A small patch of hydrocarbon surrounded by charge is an awkward thing to bind. At this site on a glutaredoxin from the Terrabacteria group, leucine and isoleucine side chains lie among serines, lysines and acidic residues, and any polar group that a binder covers needs something in exchange for the water it loses.

Target sequence: MKIEIYTTENCPYCRKAKLIFDSLSVDYNEIDVENEEQRQCMKSRAKGNYTVPQIFIGEDYIGGYDELKKLKDRGKLSKMLIE

The starting design was a helical minibinder of 94 residues: NEEEEEADEQEGGEAGRRRRLRRIFKKFRRIFAMILDILSLPDVPPRLRRQYRRLARDVQRFMRIHGNASLRVLRRARRRFKRRFLRLLDEQDQ

In silico complex, binder last:
């Protein structure tokens, strides 16, 4: 399963999102939106959203940090990530 | 025999076997981390909380005692732990 996180430097919520995945011992691909091509790719995949982080699990668009935290707090995230 | 160990870490049959072993042990650590994450939540019913704790202990003990088991044995055990964990998650969703 592929986990992708669009991030930039000096992004506290990006760091918080990465810590959630780290705490579950899962791997993820970090994609830096300082690259303009990647920022446009993020915008397209995130249905026009410009902010970071933007998180994708497999083919599912999760959203940003708040959406990820809600999944974790509701106990739903582990079931989505377990392979 | 450090040169043999380095060669075993390279491409090929033994290198591939080592990567598969590292990958399966990571899956055990992941299950354990996920159980601990569920146990950190406040709303887990007490009877399920006991079952999650037992599962976490069983995973940890298996890794400690049977870490040298064959890949087939490790994969089978990992599948069993995964099924137990998913069953508890489904019960919690009821």
């Amino acid at each position: 399963m592929k986990i992708e996180i669009y991030t930039t430097e000096n992004c506290p919520y990006c760091r918080k999102a990465k810590l959630i995945f780290d705490s579950l011992s899962v791997d993820y691909n970090e994609i830096d939106v300082e690259n303009e091509e990647q920022r446009q790719c993020m915008k397209s995949r995130a249905k026009g959203n410009y902010t970071v982080p933007q998180i994708f699990i497999g083919e599912d668009y999760i959203g940003g940090y708040d959406e990820l935290k809600k999944l974790k707090d509701r106990g739903k995230l582990s079931k989505m990530l377990i392979e | 025999n450090e040169e043999e160990e380095e060669a075993d870490e390279q491409e090929g049959g033994e290198a591939g076997r080592r990567r598969r072993l590292r990958r399966i042990f990571k899956k055990f650590r992941r299950i354990f981390a996920m159980i601990l994450d569920i146990l950190s939540l406040p709303d887990v019913p007490p009877r399920l909380r006991r079952q999650y704790r037992r599962l976490a202990r069983d995973v940890q003990r298996f890794m400690r005692i049977h870490g040298n088991a064959s890949l087939r044995v490790l994969r089978r055990a990992r599948r069993r732990f995964k099924r137990r964990f998913l069953r508890l998650l489904d019960e919690q969703d009821q």

All structures here were generated by a model, and their binding effects were predicted rather than measured.

At the start, the binder's second helix lay across the target's Leu24, Gly75, Ser78, Leu81 and Ile82, while its fourth helix met the target's C-terminal stretch, from Lys76 to Glu83. Each step made a few replacements in the working design, meaning the best one found up to that point.

## Step 1: R29S and D90R

The binder's Arg29, in helix 2, only grazed target Ser25, while Asp90, in helix 4, formed a salt bridge with target Lys79. Together, the replacements left the predicted stability of the complex about unchanged, and neither was kept. Ser29 still grazed Ser25, and Arg90 found no lasting partner, suggesting that this salt bridge was dispensable.

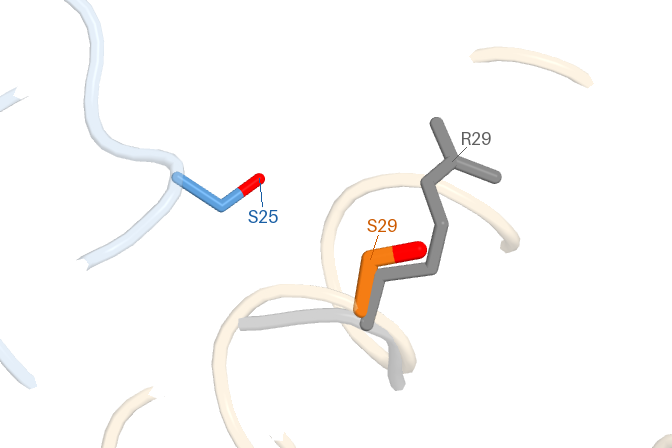
R29S beside target Ser25, with the old side chain in gray, the new one in orange and the target in blue. Dashes in these pictures mark polar contacts in a single prediction; the discussion ignores those that don't recur across predictions.

## Step 2: N1S, E2D and M34L

The binder's N-terminal Asn1 and Glu2 had no steady contacts, while Met34, in helix 2, rested against target Ser78, Leu81 and Ile82. The variant performed better than the working design in the prediction, and all three replacements were carried forward.

Leu34 kept methionine's partners and added target Leu24, perhaps because a branched side chain filled the patch more snugly. The binder's Ser1 backbone and Arg30 engaged target Glu83, and its Ile31 and Ile38 gained packing, so the credit could not be assigned to one replacement.

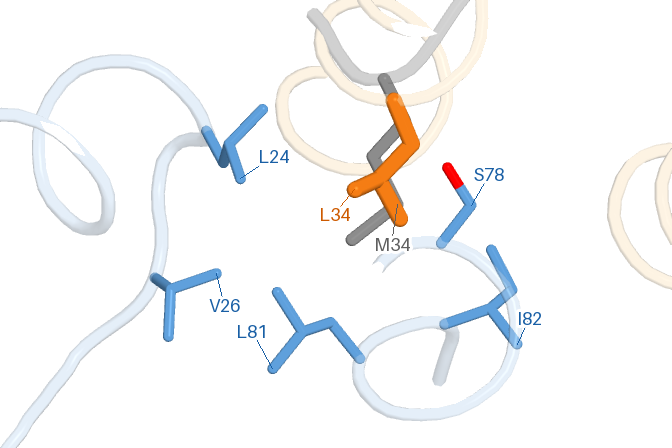
M34L among target Leu24, Val26, Ser78, Leu81 and Ile82.

## Step 3: K26M, L41I and L86F

Binder Lys26, in helix 2, paired with target Asp27. Leu41, in the following loop, leaned on target Asp73, and Leu86, in helix 4, on target Lys79. This binder was predicted to underperform the working design by a wide margin. It could not be placed reliably on the target, so the removal of the Lys26 charge was only one possible cause.

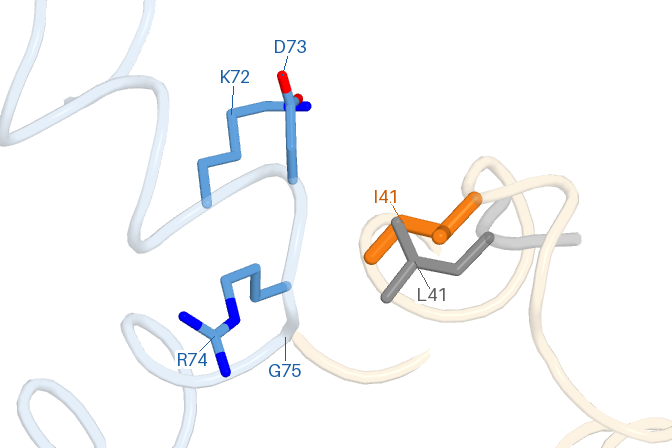
L41I near target Lys72, Asp73, Arg74 and Gly75.

## Step 4: L41W and D90R

These replacements altered the binder's Leu41, against target Asp73, and Asp90, paired with target Lys79. The variant's modelled affinity was far lower than the working design's. Trp41 lay on target Gly75, while binder Ile38 lost Gly75 and Ser78, and binder Leu34 lost target Leu81. Since D90R had been tolerated in step 1, the likelier cause was the bulky indole displacing its neighbours.

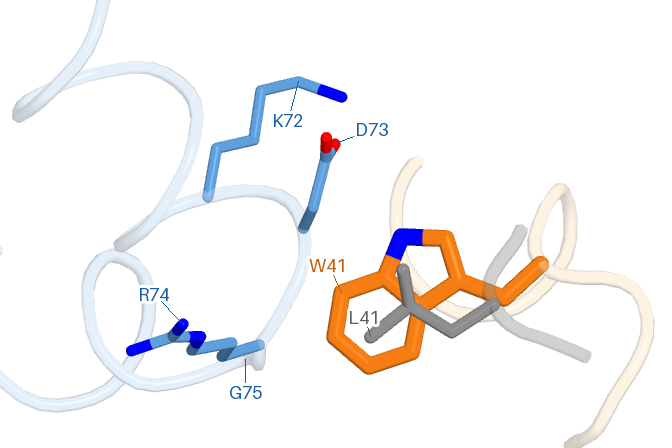
L41W beside the target stretch from Lys72 to Gly75.

## Step 5: K27M, I38L and F85M

In the binder's helix 2, Lys27 formed a salt bridge with target Glu83, and Ile38 covered target Gly75 and Ser78. Phe85, in helix 4, met target Ser78 and Ile82. The computed outcome was a strongly destabilized complex. No trustworthy bound arrangement emerged, leaving no contacts to explain why.

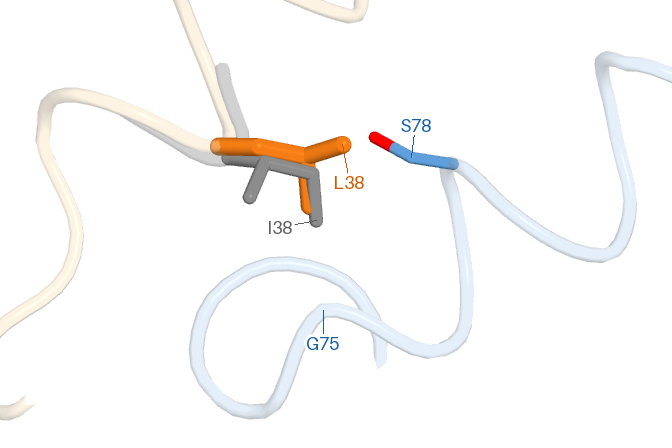
I38L next to target Gly75 and Ser78.

## Step 6: D37L and I38H

Binder Asp37 touched target Leu24 and formed a salt bridge with Lys72, while its helix 2 neighbour Ile38 sat over target Gly75 and Ser78. Against the target, this variant was predicted to do better than the working design, and it took over that role.

His38 preserved the packing and added a hydrogen bond to Ser78, plausibly satisfying a hydroxyl that isoleucine could only cover. Leu37 lay against Lys72, whose long side chain offers hydrocarbon as well as charge, and binder Asp93 gained a salt bridge to target Lys79. Neither replacement was tested alone.

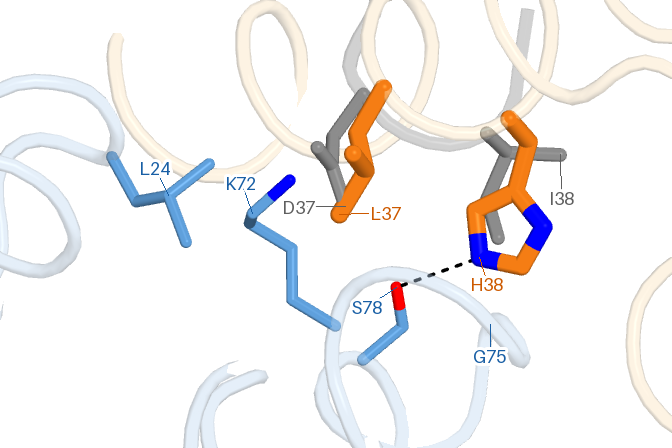
D37L and I38H with target Leu24, Lys72, Gly75 and Ser78.

## Step 7: F85H and L89M

On the binder's helix 4, Phe85 and Leu89 both touched target Ser78, and Leu89 also reached target Lys79. The new binder fell short of the working design in predicted binding. Met89 kept leucine's partners, but His85 shifted to target Ile82, which lost its contact with binder Ile31. A polar ring may have suited this greasy spot less well.

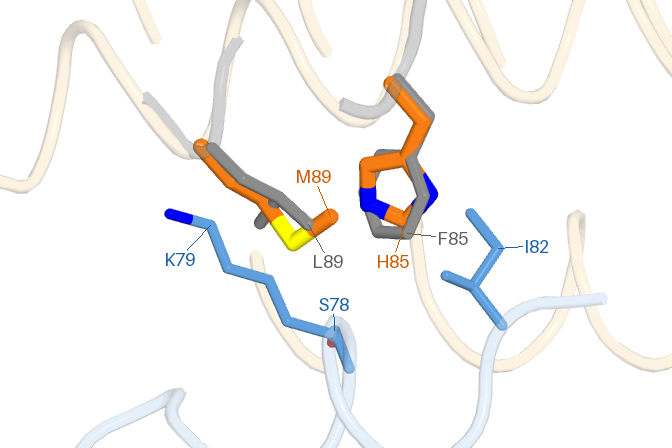
F85H and L89M with target Ser78, Lys79 and Ile82.

## Step 8: K27M, L34F and L89K

Binder Lys27 by now only brushed target Glu83. Leu34 occupied the hydrophobic patch, and Leu89 lay along target Ser78 and Lys79. Predicted affinity fell far below that of the working design.

Phe34 reached further, to target Leu77, but Lys89 lost Ser78, and the binder's Arg30 and Asp90 lost their salt bridges. The larger ring may have wedged the surfaces apart, or the new lysine may have been repelled by Lys79.

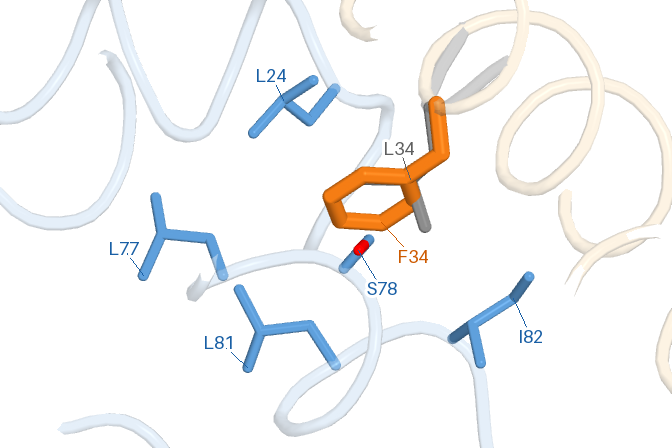
L34F among target Leu24, Leu77, Ser78, Leu81 and Ile82.

## Step 9: L41I, R78H and D93G

Binder Leu41 touched target Asp73. In helix 4, Arg78 hydrogen-bonded to the backbone of target Glu83, and Asp93 paired with target Lys76 and Lys79. The replacements left the modelled complex about as stable as before and were not kept.

Those interactions faded or vanished, while binder Gln94 gained hydrogen bonds to target Arg74 and Lys79, possibly compensating. L41I therefore looked unlikely to explain step 3 by itself.

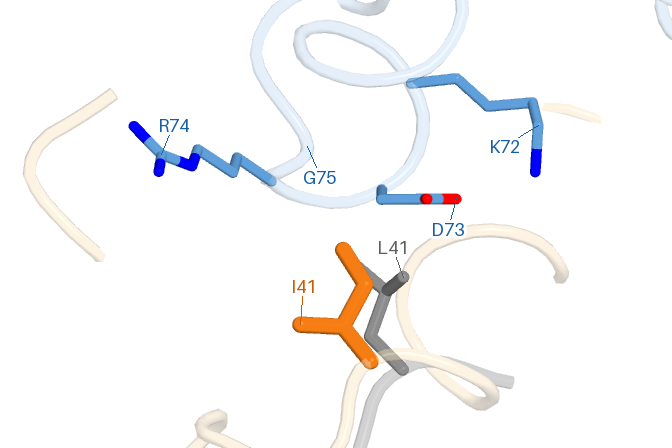
L41I alongside target Lys72, Asp73, Arg74 and Gly75.

## Step 10: S1T, A33P and H38Y

The binder's Ser1 backbone bonded to target Glu83, Ala33 touched target Leu24, and His38 bonded to target Ser78 beside Gly75. The variant performed far worse than the working design in the prediction, with no dependable placement on the target. Proline lacks a backbone amide hydrogen and may have disrupted helix 2, though tyrosine's bulk could also have contributed.

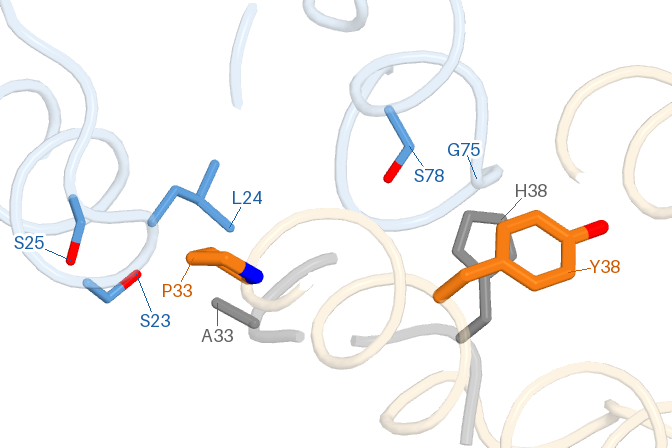
H38Y and A33P with target Ser23, Leu24, Ser25, Gly75 and Ser78.

## Step 11: D2E, L34M and H38R

Binder Asp2 had no steady partner, Leu34 spanned the hydrophobic patch, and His38 held target Ser78. This binder was predicted to trail the working design badly. Met34 lost target Leu24, while Arg38 gave up Ser78 for a hydrogen bond to the backbone of target Gly75. Binder Leu89 also left Ser78, suggesting that the long, flexible side chains loosened the central fit.

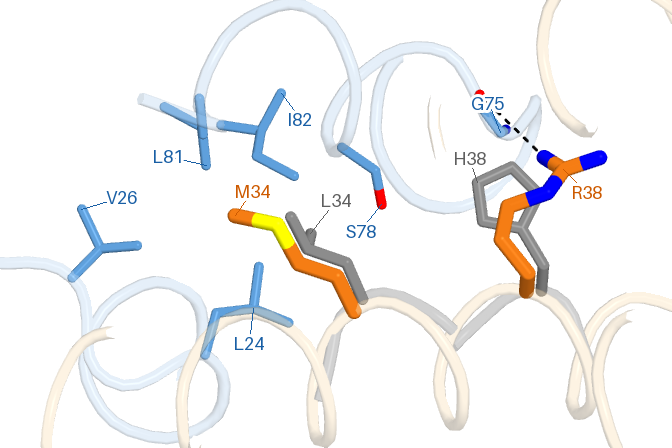
L34M and H38R with target Leu24, Gly75, Ser78, Leu81 and Ile82.

## Step 12: A33L and L89W

Binder Ala33 rested on target Leu24, and Leu89 on target Ser78 and Lys79. The computed affinity seemed about the same, so the working design stayed.

Leu33 added target Ser25, while Trp89 lay against target Lys76 and Lys79 and hydrogen-bonded to Ser78 and the Gly75 backbone. Both positions apparently had room to grow, although losses elsewhere, including binder Asp93's bridge to Lys79, may have offset the gains.

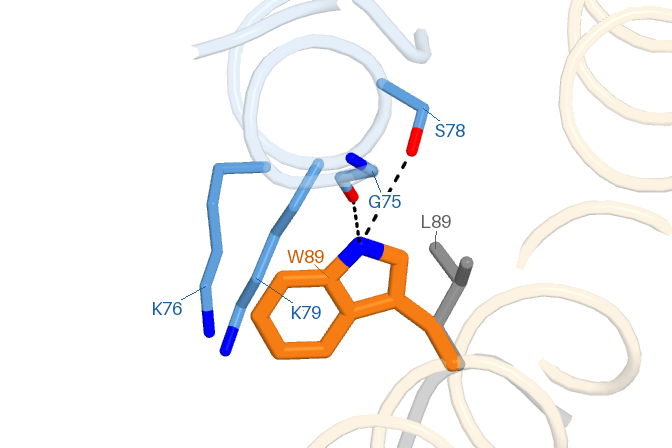
L89W with target Gly75, Lys76, Ser78 and Lys79.

## Step 13: K26N, R78H and L89E

Binder Lys26 paired with target Asp27, Arg78 bonded to target Glu83, and Leu89 covered target Ser78 and Lys79. The predicted result was a greatly destabilized complex.

Asn26 and His78 made only glancing contacts. Glu89 hydrogen-bonded to Ser78, but binder His38 lost its packing there. With R78H tolerated in step 9, suspicion fell on the missing Asp27 salt bridge and the new glutamate.

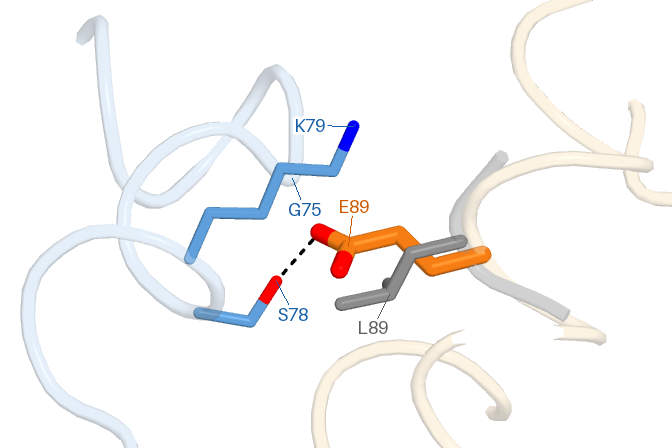
L89E near target Gly75, Ser78 and Lys79.

## Step 14: L86I and L89E

Binder Leu86 only skimmed target Lys79 and Ile82, while Leu89 lay against target Ser78 and Lys79. In the model, this variant fared worse than the working design. Ile86 made no lasting contact, and Glu89 hydrogen-bonded to Ser78 and the Lys79 backbone. Those bonds may not have repaid the cost of stripping water from a carboxylate. The milder loss than in step 13 hinted that Lys26 mattered too.

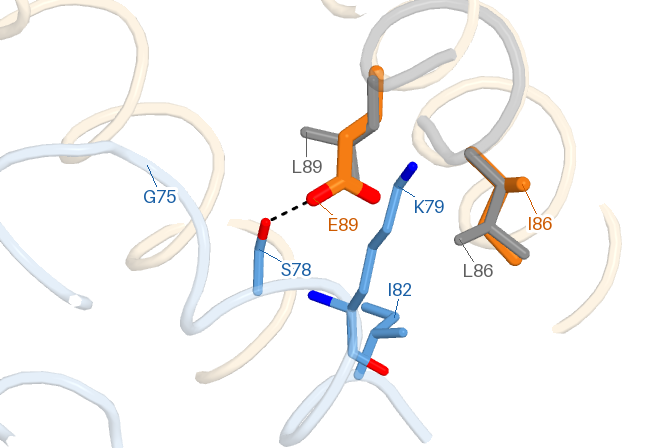
L89E and L86I with target Gly75, Ser78, Lys79 and Ile82.

## Step 15: R78F and F85D

The binder's Arg78 bonded to the backbone of target Glu83, and its Phe85 touched target Ser78. The resulting binder was expected to bind far more weakly than the working design. Its position on the target was uncertain, but a charge beside the hydrophobic patch was a plausible liability, in line with step 7.

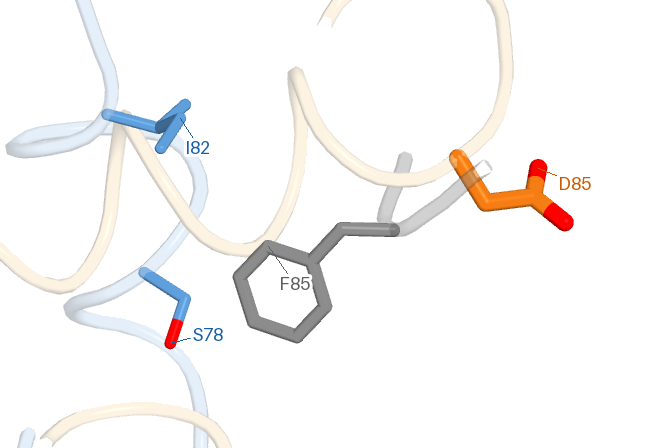
F85D near target Ser78 and Ile82, with the variant laid onto the working design's pose.

## Step 16: H38Q and A56L

Binder His38 covered target Gly75 and bonded to Ser78, while Ala56, in helix 3, had no steady target contact. Predicted affinity was roughly level with the working design's, and neither replacement was adopted. Leu56 stayed out of the interface. Gln38 retained the Ser78 hydrogen bond, suggesting that a neutral polar partner mattered more than the ring.

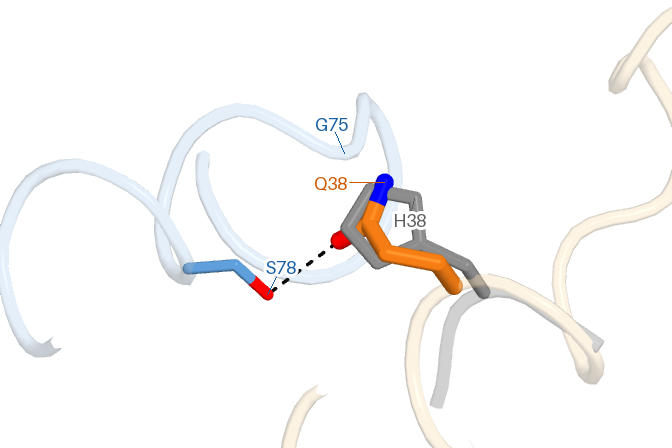
H38Q beside target Gly75 and Ser78.

## Step 17: L34M and H38R

These replacements revisited binder Leu34, on the hydrophobic patch, and His38, over target Gly75 and Ser78, this time without D2E. They sharply destabilized the modelled complex. Again Met34 lost target Leu24, and Arg38 traded Ser78 for the Gly75 backbone. D2E was thus unnecessary for the loss in step 11, though the shares of the other two remained unresolved.

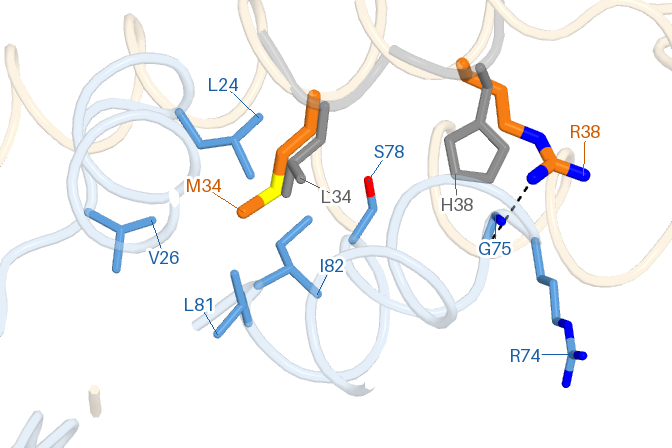
L34M and H38R among target Leu24, Arg74, Gly75, Ser78, Leu81 and Ile82.

## The design and its lessons

The best design came from step 6. It carried N1S, E2D, M34L, D37L and I38H, had a confidently modelled interface, and was predicted to bind far better than the start.

Final sequence: SDEEEEADEQEGGEAGRRRRLRRIFKKFRRIFALILLHLSLPDVPPRLRRQYRRLARDVQRFMRIHGNASLRVLRRARRRFKRRFLRLLDEQDQ

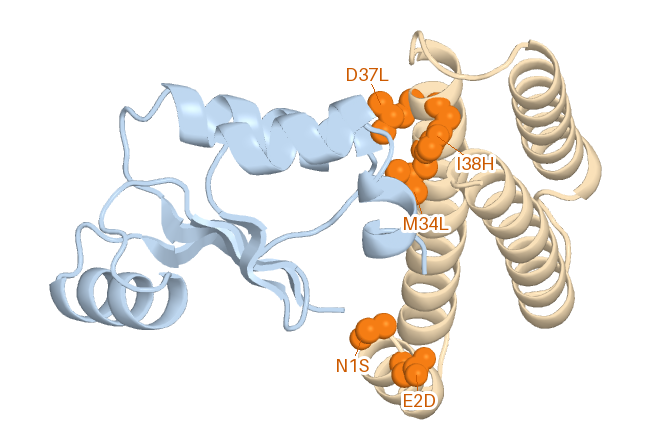
The final complex, with the target in pale blue, the binder in pale orange and the side chains that differ from the start as orange spheres.

The predictions favored an interface centred on the binder's helix 2: leucine at 34 to span target Leu24, Leu81 and Ile82, and histidine or glutamine at 38 to hydrogen-bond with target Ser78. Alongside these sat leucine at 37 against target Lys72 and lysine at 26 opposite target Asp27. On helix 4, they favored hydrophobic cover for Ser78 and Lys79, with phenylalanine at 85 and leucine or tryptophan at 89. The binder's charges at 29, 78, 90 and 93 appeared more negotiable.

Because replacements came in groups, the warnings are inferences. The predictions favored binders that avoided proline at 33, an aromatic ring at 34, arginine or tyrosine at 38, tryptophan at 41, a polar side chain at 85 and either charge at 89.